# Side-Chain Recognition Between a Minibinder and a Multidrug Resistance Operon Repressor

The target was the multidrug resistance operon repressor from Marinomonas spartinae.

Target sequence: MEDQALALRSLFIGSIDSLKIAMKKAMMEQNISGSPLLFFVLDHIQNIPNCTALDISQKMHRDKGQVTRVIKELIDKGLVTKQINQRDRRSNFIFLTEEGKAYHRILKHADNDAITLMKTNISSEELDTFLRVGQRMLQNIQSHIKEP

Starting minibinder: SDLTPEEYRERAAFAYRAAKRAGELYEEAVRRGDDKRNREEAREFKDLHKFFTERGNRSLRRAQ

Backbone model:
């Protein structure tokens, strides 16, 4: 029971940390300074229509101030731009620039390579079961911490 | 607002580094095979190579 809890914690932390290290290496190879968080924010901007800093903060379960600082760093690097939200002027829409889309694609390939390595010698059935169980665990924690 | 010449040179270096990586990824996709997925990736990376090369060239011109 407690051994299972420790193993579970170690698995999730070790997996996330390993993926971050792989992404940091890919970023350094492209002379992109900063934390792997820069890529994960780029990836959310690519995938969330009409993306705002709040959307990213909620998706990543991170402080909006931290997300805003990362977005500012990405704008300074020329990878992201803001456009005014005409319906809510306090909430800008965030977009990848053409450079941002291009760098995102290179880094996304590196992210996919790391994920492919993690799946080595794992059947589709095993992976589907792991994902189903893992999603339930994620939902249990998220339901507990969300404000009704 | 405009960048300094040094900042334009830095952008050029970033672009050429990315162009090199895109070329490597193009060759990797070609080596993997001639199915639809690999053809799409090869085309993408070939286009990215061209994109980054032109952006590097443009940045160097602006640094002058």
């Amino acid at each position: 029971m407690e051994d299972q809890a420790l193993a579970l914690r170690s698995l999730f932390i070790g997996s996330i940390d390993s993926l971050k290290i792989a992404m940091k290496k890919a970023m350094m190879e492209q002379n992109i300074s900063g934390s792997p968080l820069l890529f994960f924010v780029l990836d959310h901007i690519q995938n969330i229509p009409n993306c705002t800093a709040l959307d990213i903060s909620q998706k990543m379960h991170r402080d909006k101030g931290q997300v805003t600082r990362v977005i500012k760093e990405l704008i300074d690097k020329g990878l992201v731009t803001k456009q005014i939200n005409q319906r809510d002027r306090r909430s800008n829409f965030i977009f990848l620039t053409e450079e941002g889309k291009a760098y995102h694609r290179i880094l996304k390939h590196a992210d996919n390579d790391a994920i492919t390595l993690m799946k080595t010698n794992i059947s589709s059935e095993e992976l589907d079961t792991f994902l189903r169980v893992g999603q339930r665990m994620l939902q249990n924690i998220q339901s507990h911490i969300k404000e009704p | 607002s405009d960048l300094t010449p040094e900042e334009y040179r830095e952008r050029a270096a970033f672009a050429y580094r990315a162009a090199k990586r895109a070329g490597e990824l193009y060759e990797e996709a070609v080596r993997r095979g001639d199915d639809k997925r690999n053809r799409e990736e090869a085309r993408e990376f070939k286009d990215l190579h061209k994109f980054f090369t032109e952006r590097g060239n443009r940045s160097l011109r602006r640094a002058q």

All structures and binding effects described here are model predictions, and experiments might show otherwise.

## Trial 1: R17S

The R17S variant brought a large gain in predicted affinity. In the binder's first helix, R17 had rested against target Q30, which the short serine only grazed. Meanwhile, binder R11 formed hydrogen bonds to the backbone of target D76 and K77 and lay against K77. Binder F14 lost contact with target N31, and binder A18 with target Y103. Removing the long side chain may have let the helix settle differently. This variant became the current lead.

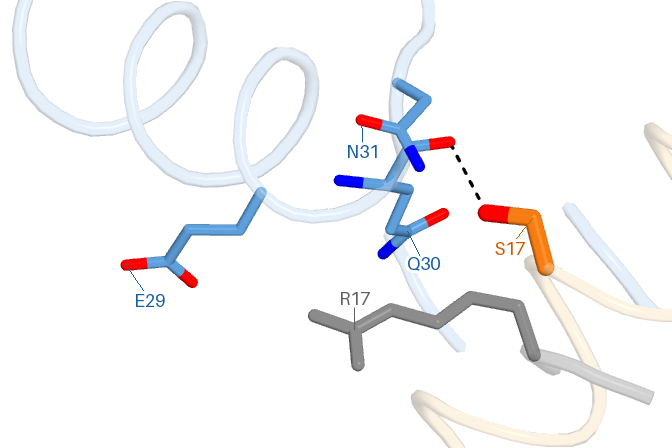
R17S near target E29, Q30 and N31, with the old side chain in gray, the new one in orange and target residues in blue. In every panel, a dashed line is a polar contact in that particular model; the text follows the consensus of the predictions, so the two can differ.

## Trial 2: R11Y and A22I

Following R11Y and A22I, the complex showed severely impaired binding in the model, and no reliable arrangement emerged. Tyrosine lacked the flexible, charged group with which R11 had presumably reached the target backbone. Isoleucine added bulk where A22 had just brushed target I106. Either change could have been responsible, and neither was kept.

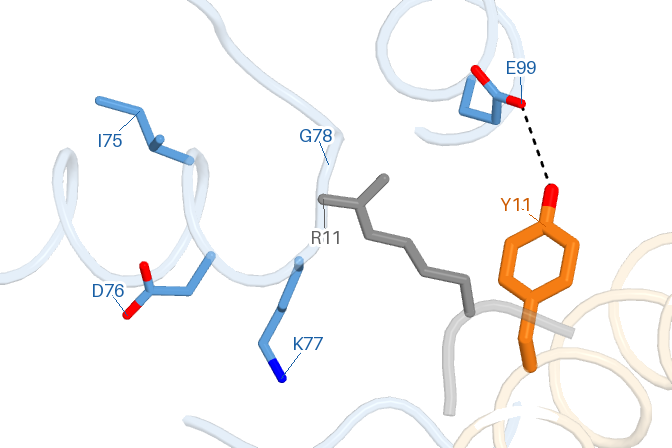
R11Y beside target I75, D76, K77, G78 and E99.

## Trial 3: F52L

On assessment, F52L appeared to hurt predicted binding. From the binder's second helix, F52 had covered target A102, Y103 and I106, whereas leucine reached only A102. Binder F14, A15 and A18 gained contacts with Y103, while R11 lost its hydrogen bond to target K77. The smaller side chain probably left this nonpolar patch underfilled, and phenylalanine was retained.

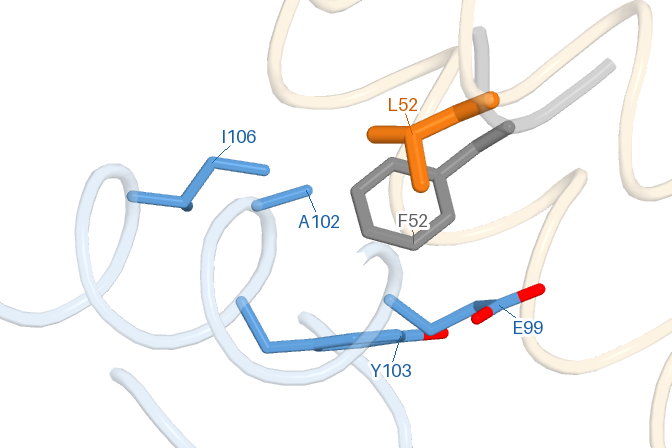
F52L with target E99, A102, Y103 and I106.

## Trial 4: F14W

F14W amounted to a loss for modelled binding. F14 had nestled against target I32, L79 and Y103. Tryptophan stayed against I32 and Y103 and formed hydrogen bonds to Y103 and the Q30 backbone, but it left L79. Binder R11 also released target D76 and K77, although binder A18 and F45 gained contacts. The larger ring may have shifted the helix unfavorably, and it was not adopted.

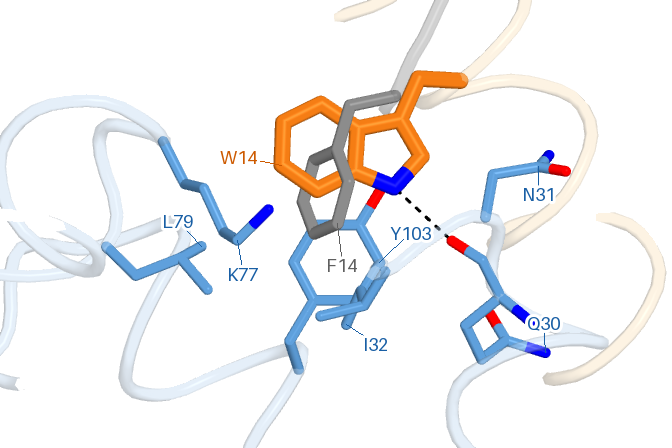
F14W among target Q30, N31, I32, K77, L79 and Y103.

## Trial 5: F14Q

Predicted affinity following F14Q turned out essentially unchanged. Glutamine gave up the nonpolar contacts of F14, settling against target N31 and hydrogen-bonding to the backbone of Q30 and N31. Binder E41 gained a salt bridge with target R105, and binder A18 and F45 gained the same contacts as with tryptophan.

R11 again released target D76 and K77, so that loss alone could not explain the tryptophan result. A slimmer polar residue apparently supported an equally good alternative set of interactions. The current lead stayed as it was.

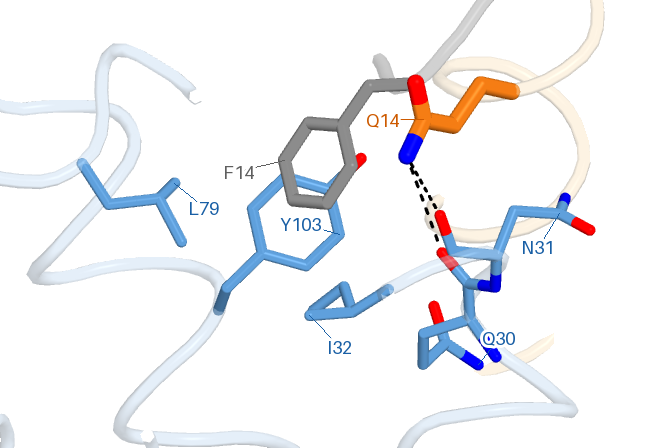
F14Q among target Q30, N31, I32, L79 and Y103.

## Trial 6: F51H

When assessed against the target, the F51H variant was predicted to bind far less strongly than the current lead. F51 had lain across target E98, E99 and A102, and with histidine the model could not place the binder with confidence. Even glutamates offer nonpolar methylene groups, which the smaller, more polar imidazole may have covered poorly. F51 remained.

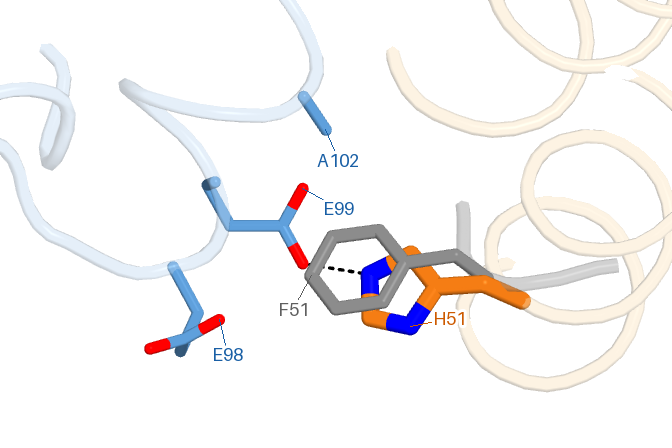
F51H facing target E98, E99 and A102.

## Trial 7: E44P

The E44P variant suffered a large loss of predicted affinity and had no dependable docking geometry. E44 had made only glancing contact with target R105, so the lost contact hardly explained the result. More probably, proline disrupted the second helix, since it lacks the amide hydrogen needed for helical hydrogen bonding. The substitution was discarded.

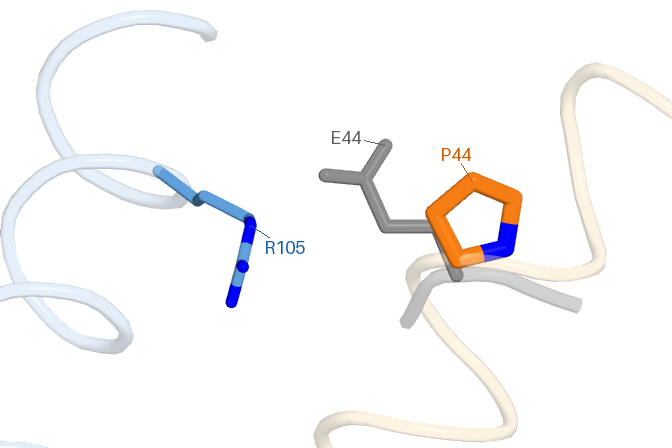
E44P near target R105.

## Trial 8: R11S

Following R11S, the modelled complex showed greatly impaired binding, and the binder's position became uncertain. Serine was presumably too short to replace the hydrogen bonds from R11 to the backbone of target D76 and K77. Yet F14Q had lost those bonds without penalty, so arginine may also have contributed through its charge or its role within the binder. R11 was kept.

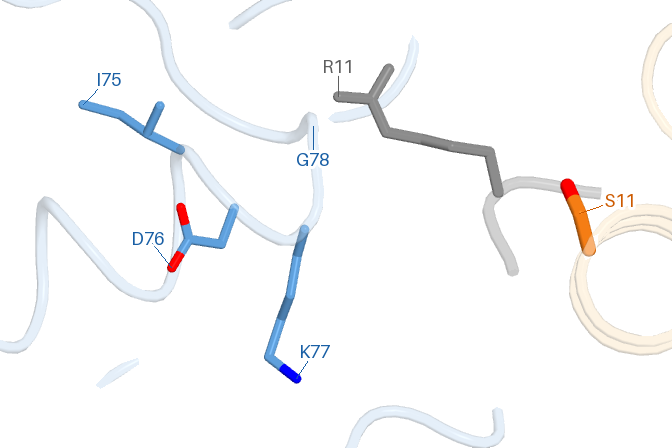
R11S beside target I75, D76, K77 and G78.

## Trial 9: F52H

F52H appeared to hurt predicted binding badly, leaving no credible complex. Histidine kept a flat ring but brought polar nitrogens to the patch that F52 had covered, formed by target A102, Y103 and I106. Since leucine had cost less, nonpolar character seemed more important here than aromaticity alone. The variant was set aside.

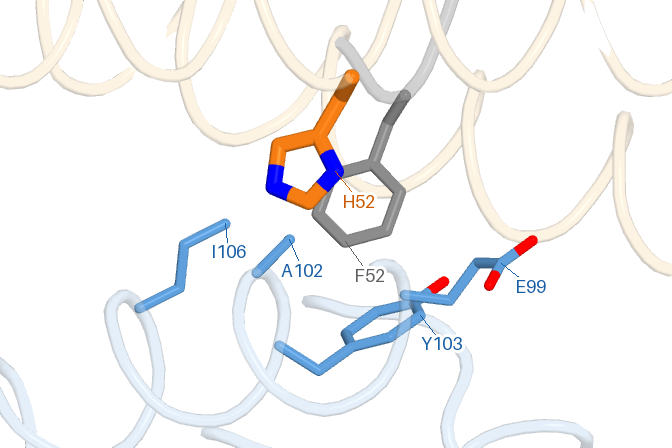
F52H with target E99, A102, Y103 and I106.

## Trial 10: R21A and F52Y

R21A with F52Y amounted to a heavy loss for predicted binding, with no well-defined placement on the target. Alanine removed the side chain that had leaned on target Q30. Tyrosine added a hydroxyl near target A102, Y103 and I106, where it may have lacked room or a partner. The two effects could not be separated, and both substitutions were dropped.

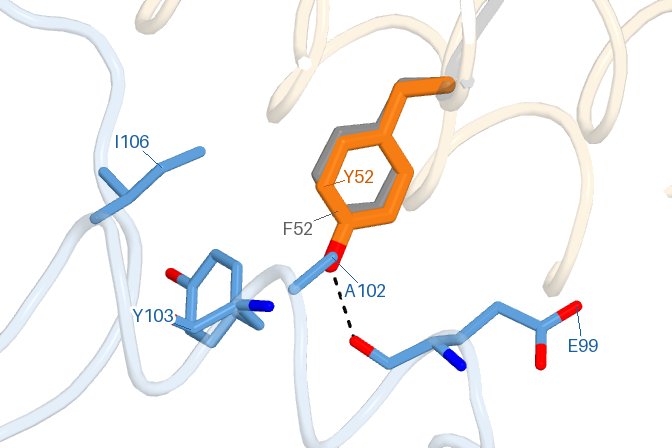
F52Y with target E99, A102, Y103 and I106.

## Trial 11: R11M and S17M

Predicted affinity following R11M and S17M turned out much lower, and the binding geometry was unreliable. Methionine preserved much of the length of R11 but none of its charge or side-chain hydrogen-bond donors. At position 17, it restored bulk near target Q30, where shortening had helped. Both were plausible liabilities, and the current lead was unchanged.

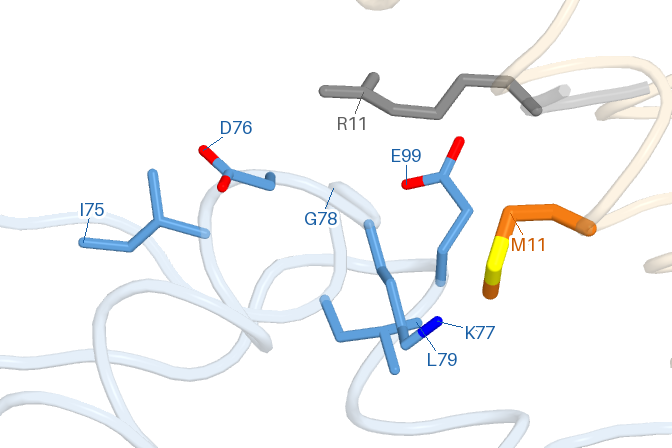
R11M, with the variant superimposed on the earlier design's pose, beside target I75, D76, K77, G78, L79 and E99.

## Trial 12: L48I

The L48I variant was predicted to bind the target more strongly than the current lead. In the second helix, leucine had contacted only target A102, whereas isoleucine also reached R105 and I106. Binder F45 gained contact with target R105, and binder F52 with target E99. Because the two residues are isomers, the benefit probably came from shape, with branching nearer the backbone fitting the target helix more closely. This variant became the current lead.

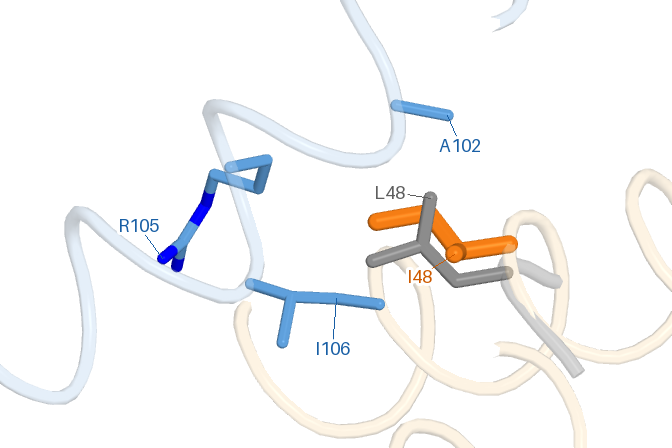
L48I against target A102, R105 and I106.

## Trial 13: I48E and F52M

The variant carrying I48E and F52M showed a steep loss of predicted affinity and no trustworthy binding mode. Glutamate placed a charge where I48 had met target A102, R105 and I106, and pairing with R105 might not have repaid its burial. Methionine removed the ring that had spanned target E99, A102, Y103 and I106. Their separate costs were unknown, and neither was carried forward.

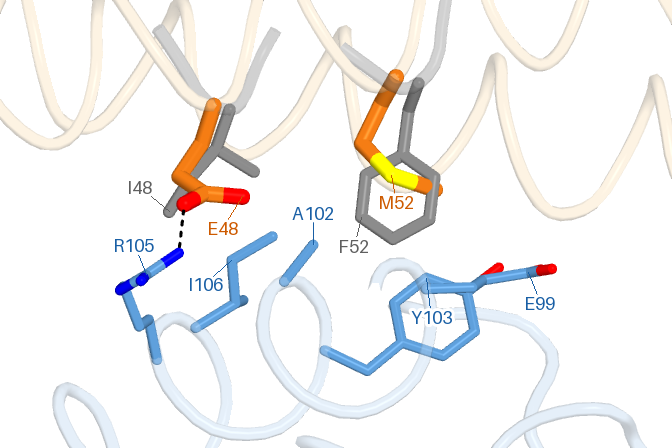
I48E and F52M with target E99, A102, Y103, R105 and I106.

## Trial 14: F45N

Following F45N, the complex showed sharply impaired binding in the prediction, which settled on no convincing structure. From the second helix, F45 had covered target R105, I106 and H109. A phenyl ring can lie against arginine and histidine while also shielding isoleucine, a role for which the small, polar asparagine seemed ill suited. F45 was retained.

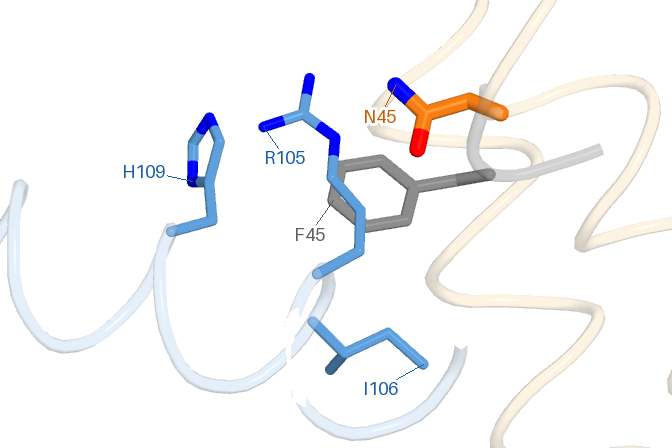
F45N facing target R105, I106 and H109.

## Trial 15: F45L and R55I

F45L with R55I appeared to hurt predicted binding severely, and the binder could not be reliably positioned. Leucine remained nonpolar but lacked the flat face that F45 had offered to target R105, I106 and H109. Isoleucine could not form the salt bridge that binder R55 had made with target E99. Either loss might have sufficed, and the pair was rejected.

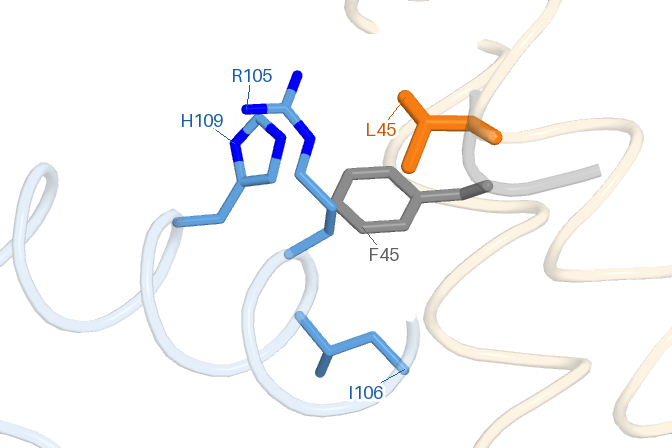
F45L facing target R105, I106 and H109.

## Trial 16: F45V and R55N

F45V with R55N amounted to a major loss for computed binding, again without a dependable complex. Valine offered still less surface to target R105, I106 and H109, while asparagine lacked the charge and reach of R55 toward target E99. The result was consistent with a need for the ring, the salt bridge or both. The current lead stood.

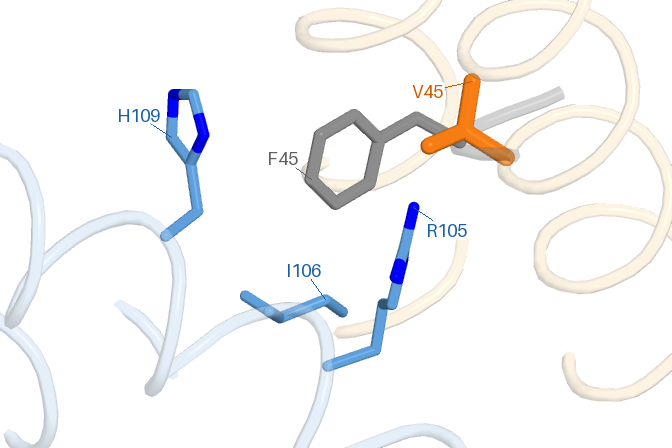
F45V facing target R105, I106 and H109.

## Trial 17: F51Y

Predicted affinity following F51Y turned out about the same. Tyrosine preserved the contacts of F51 with target E98, E99 and A102 and added a hydrogen bond to the E99 backbone. Binder F14, A18 and E41 gained interactions with target N31, Y103 and R105, respectively, but binder R11 let go of target D76 and K77. Gains and losses apparently balanced, and the substitution was not adopted.

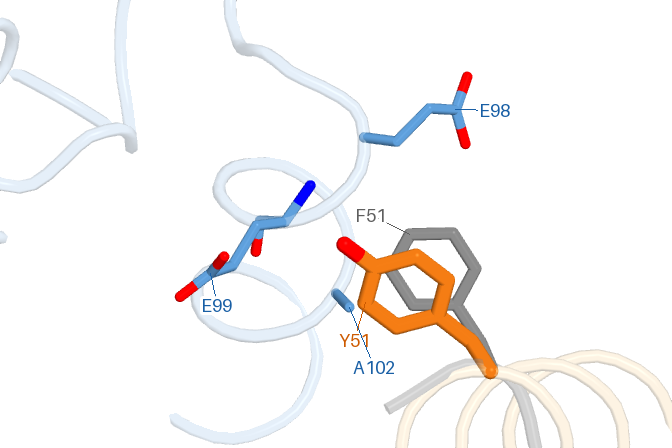
F51Y facing target E98, E99 and A102.

## Trial 18: R11A and L25F

The variant with R11A and L25F was predicted to bind much less strongly than the current lead. Alanine made no persistent contact where R11 had engaged target D76 and K77. At position 25, phenylalanine kept leucine's contact with target H109 and added I106. However, binder F14 left target L79, and binder F52 left target E99. The earlier R11S result made the missing arginine the likelier cause, although L25F was not tested alone. Neither was kept.

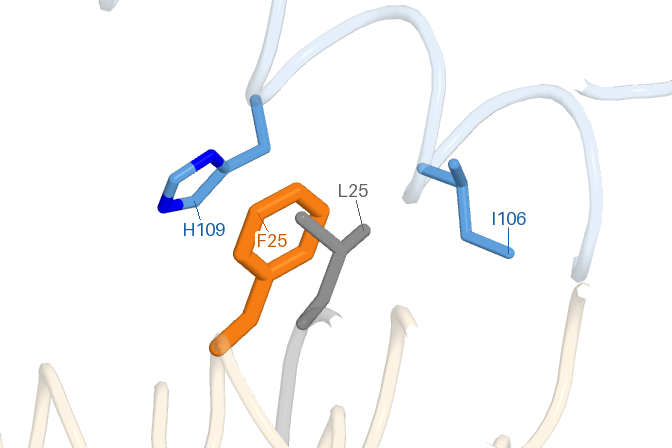
L25F near target I106 and H109.

## Trial 19: A15Y and F51L

The variant carrying A15Y and F51L gained predicted affinity. A15 had made no lasting contact from the first helix, whereas tyrosine lay against target K77 and E99 and hydrogen-bonded to the K77 backbone. Leucine at position 51 kept contact with target E98 but gave up E99 and A102.

Binder R11 exchanged its hydrogen bond to target K77 for one to the I75 backbone, binder F14 gained K77, and binder A18 regained target Y103. Tyrosine may have filled space around E99 as the residue at position 51 shrank, but neither substitution could be credited alone. Both entered the current lead.

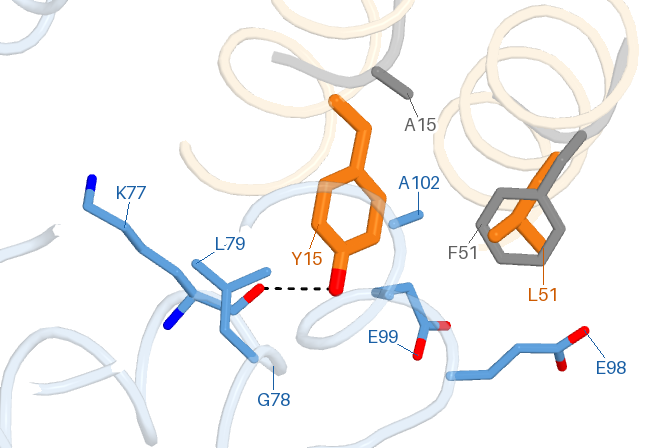
A15Y and F51L with target K77, G78, L79, E98, E99 and A102.

## The resulting design

The best design overall combined A15Y, R17S, L48I and F51L. It was predicted to bind far better than the starting minibinder, with a confidently modelled interface.

Final sequence: SDLTPEEYRERAAFYYSAAKRAGELYEEAVRRGDDKRNREEAREFKDIHKLFTERGNRSLRRAQ

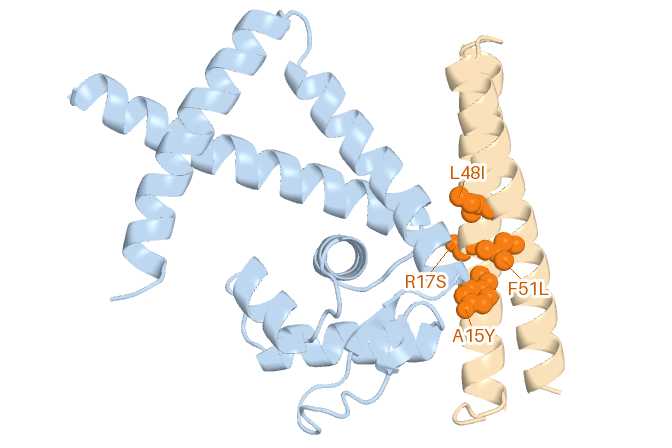
The whole final complex, with the target in pale blue, the binder in pale orange and side chains that differ from the start as orange spheres.

## What the target asks of a binder

The predictions favored nonpolar side chains along the target helix bearing A102, Y103, R105, I106 and H109. The preferred binder residues were phenylalanine at positions 45 and 52 and isoleucine at 48, with A18 and L25 adding contact from the first helix. Position 51 accepted phenylalanine or tyrosine, and also leucine when accompanied by Y15.

Near target I75 to K77, the predictions favored arginine at binder position 11, since every variant replacing it fared far worse. Y15 joined it in bonding to the target backbone. Position 14 accommodated phenylalanine or glutamine, and position 17 did better with serine than with arginine. Complementary charges bordered the final interface: binder E44 paired with target R105, binder R55 with target E98 and E99, and binder R58 with E99. Their individual contributions were not established.

The predictions argued against histidine at binder positions 51 and 52, leucine at 52, asparagine at 45, tryptophan at 14 and proline at 44 within the second helix. Extra hydrogen bonds did not ensure better predicted binding, which seemed to depend on how well both binder helices could sit on the target together.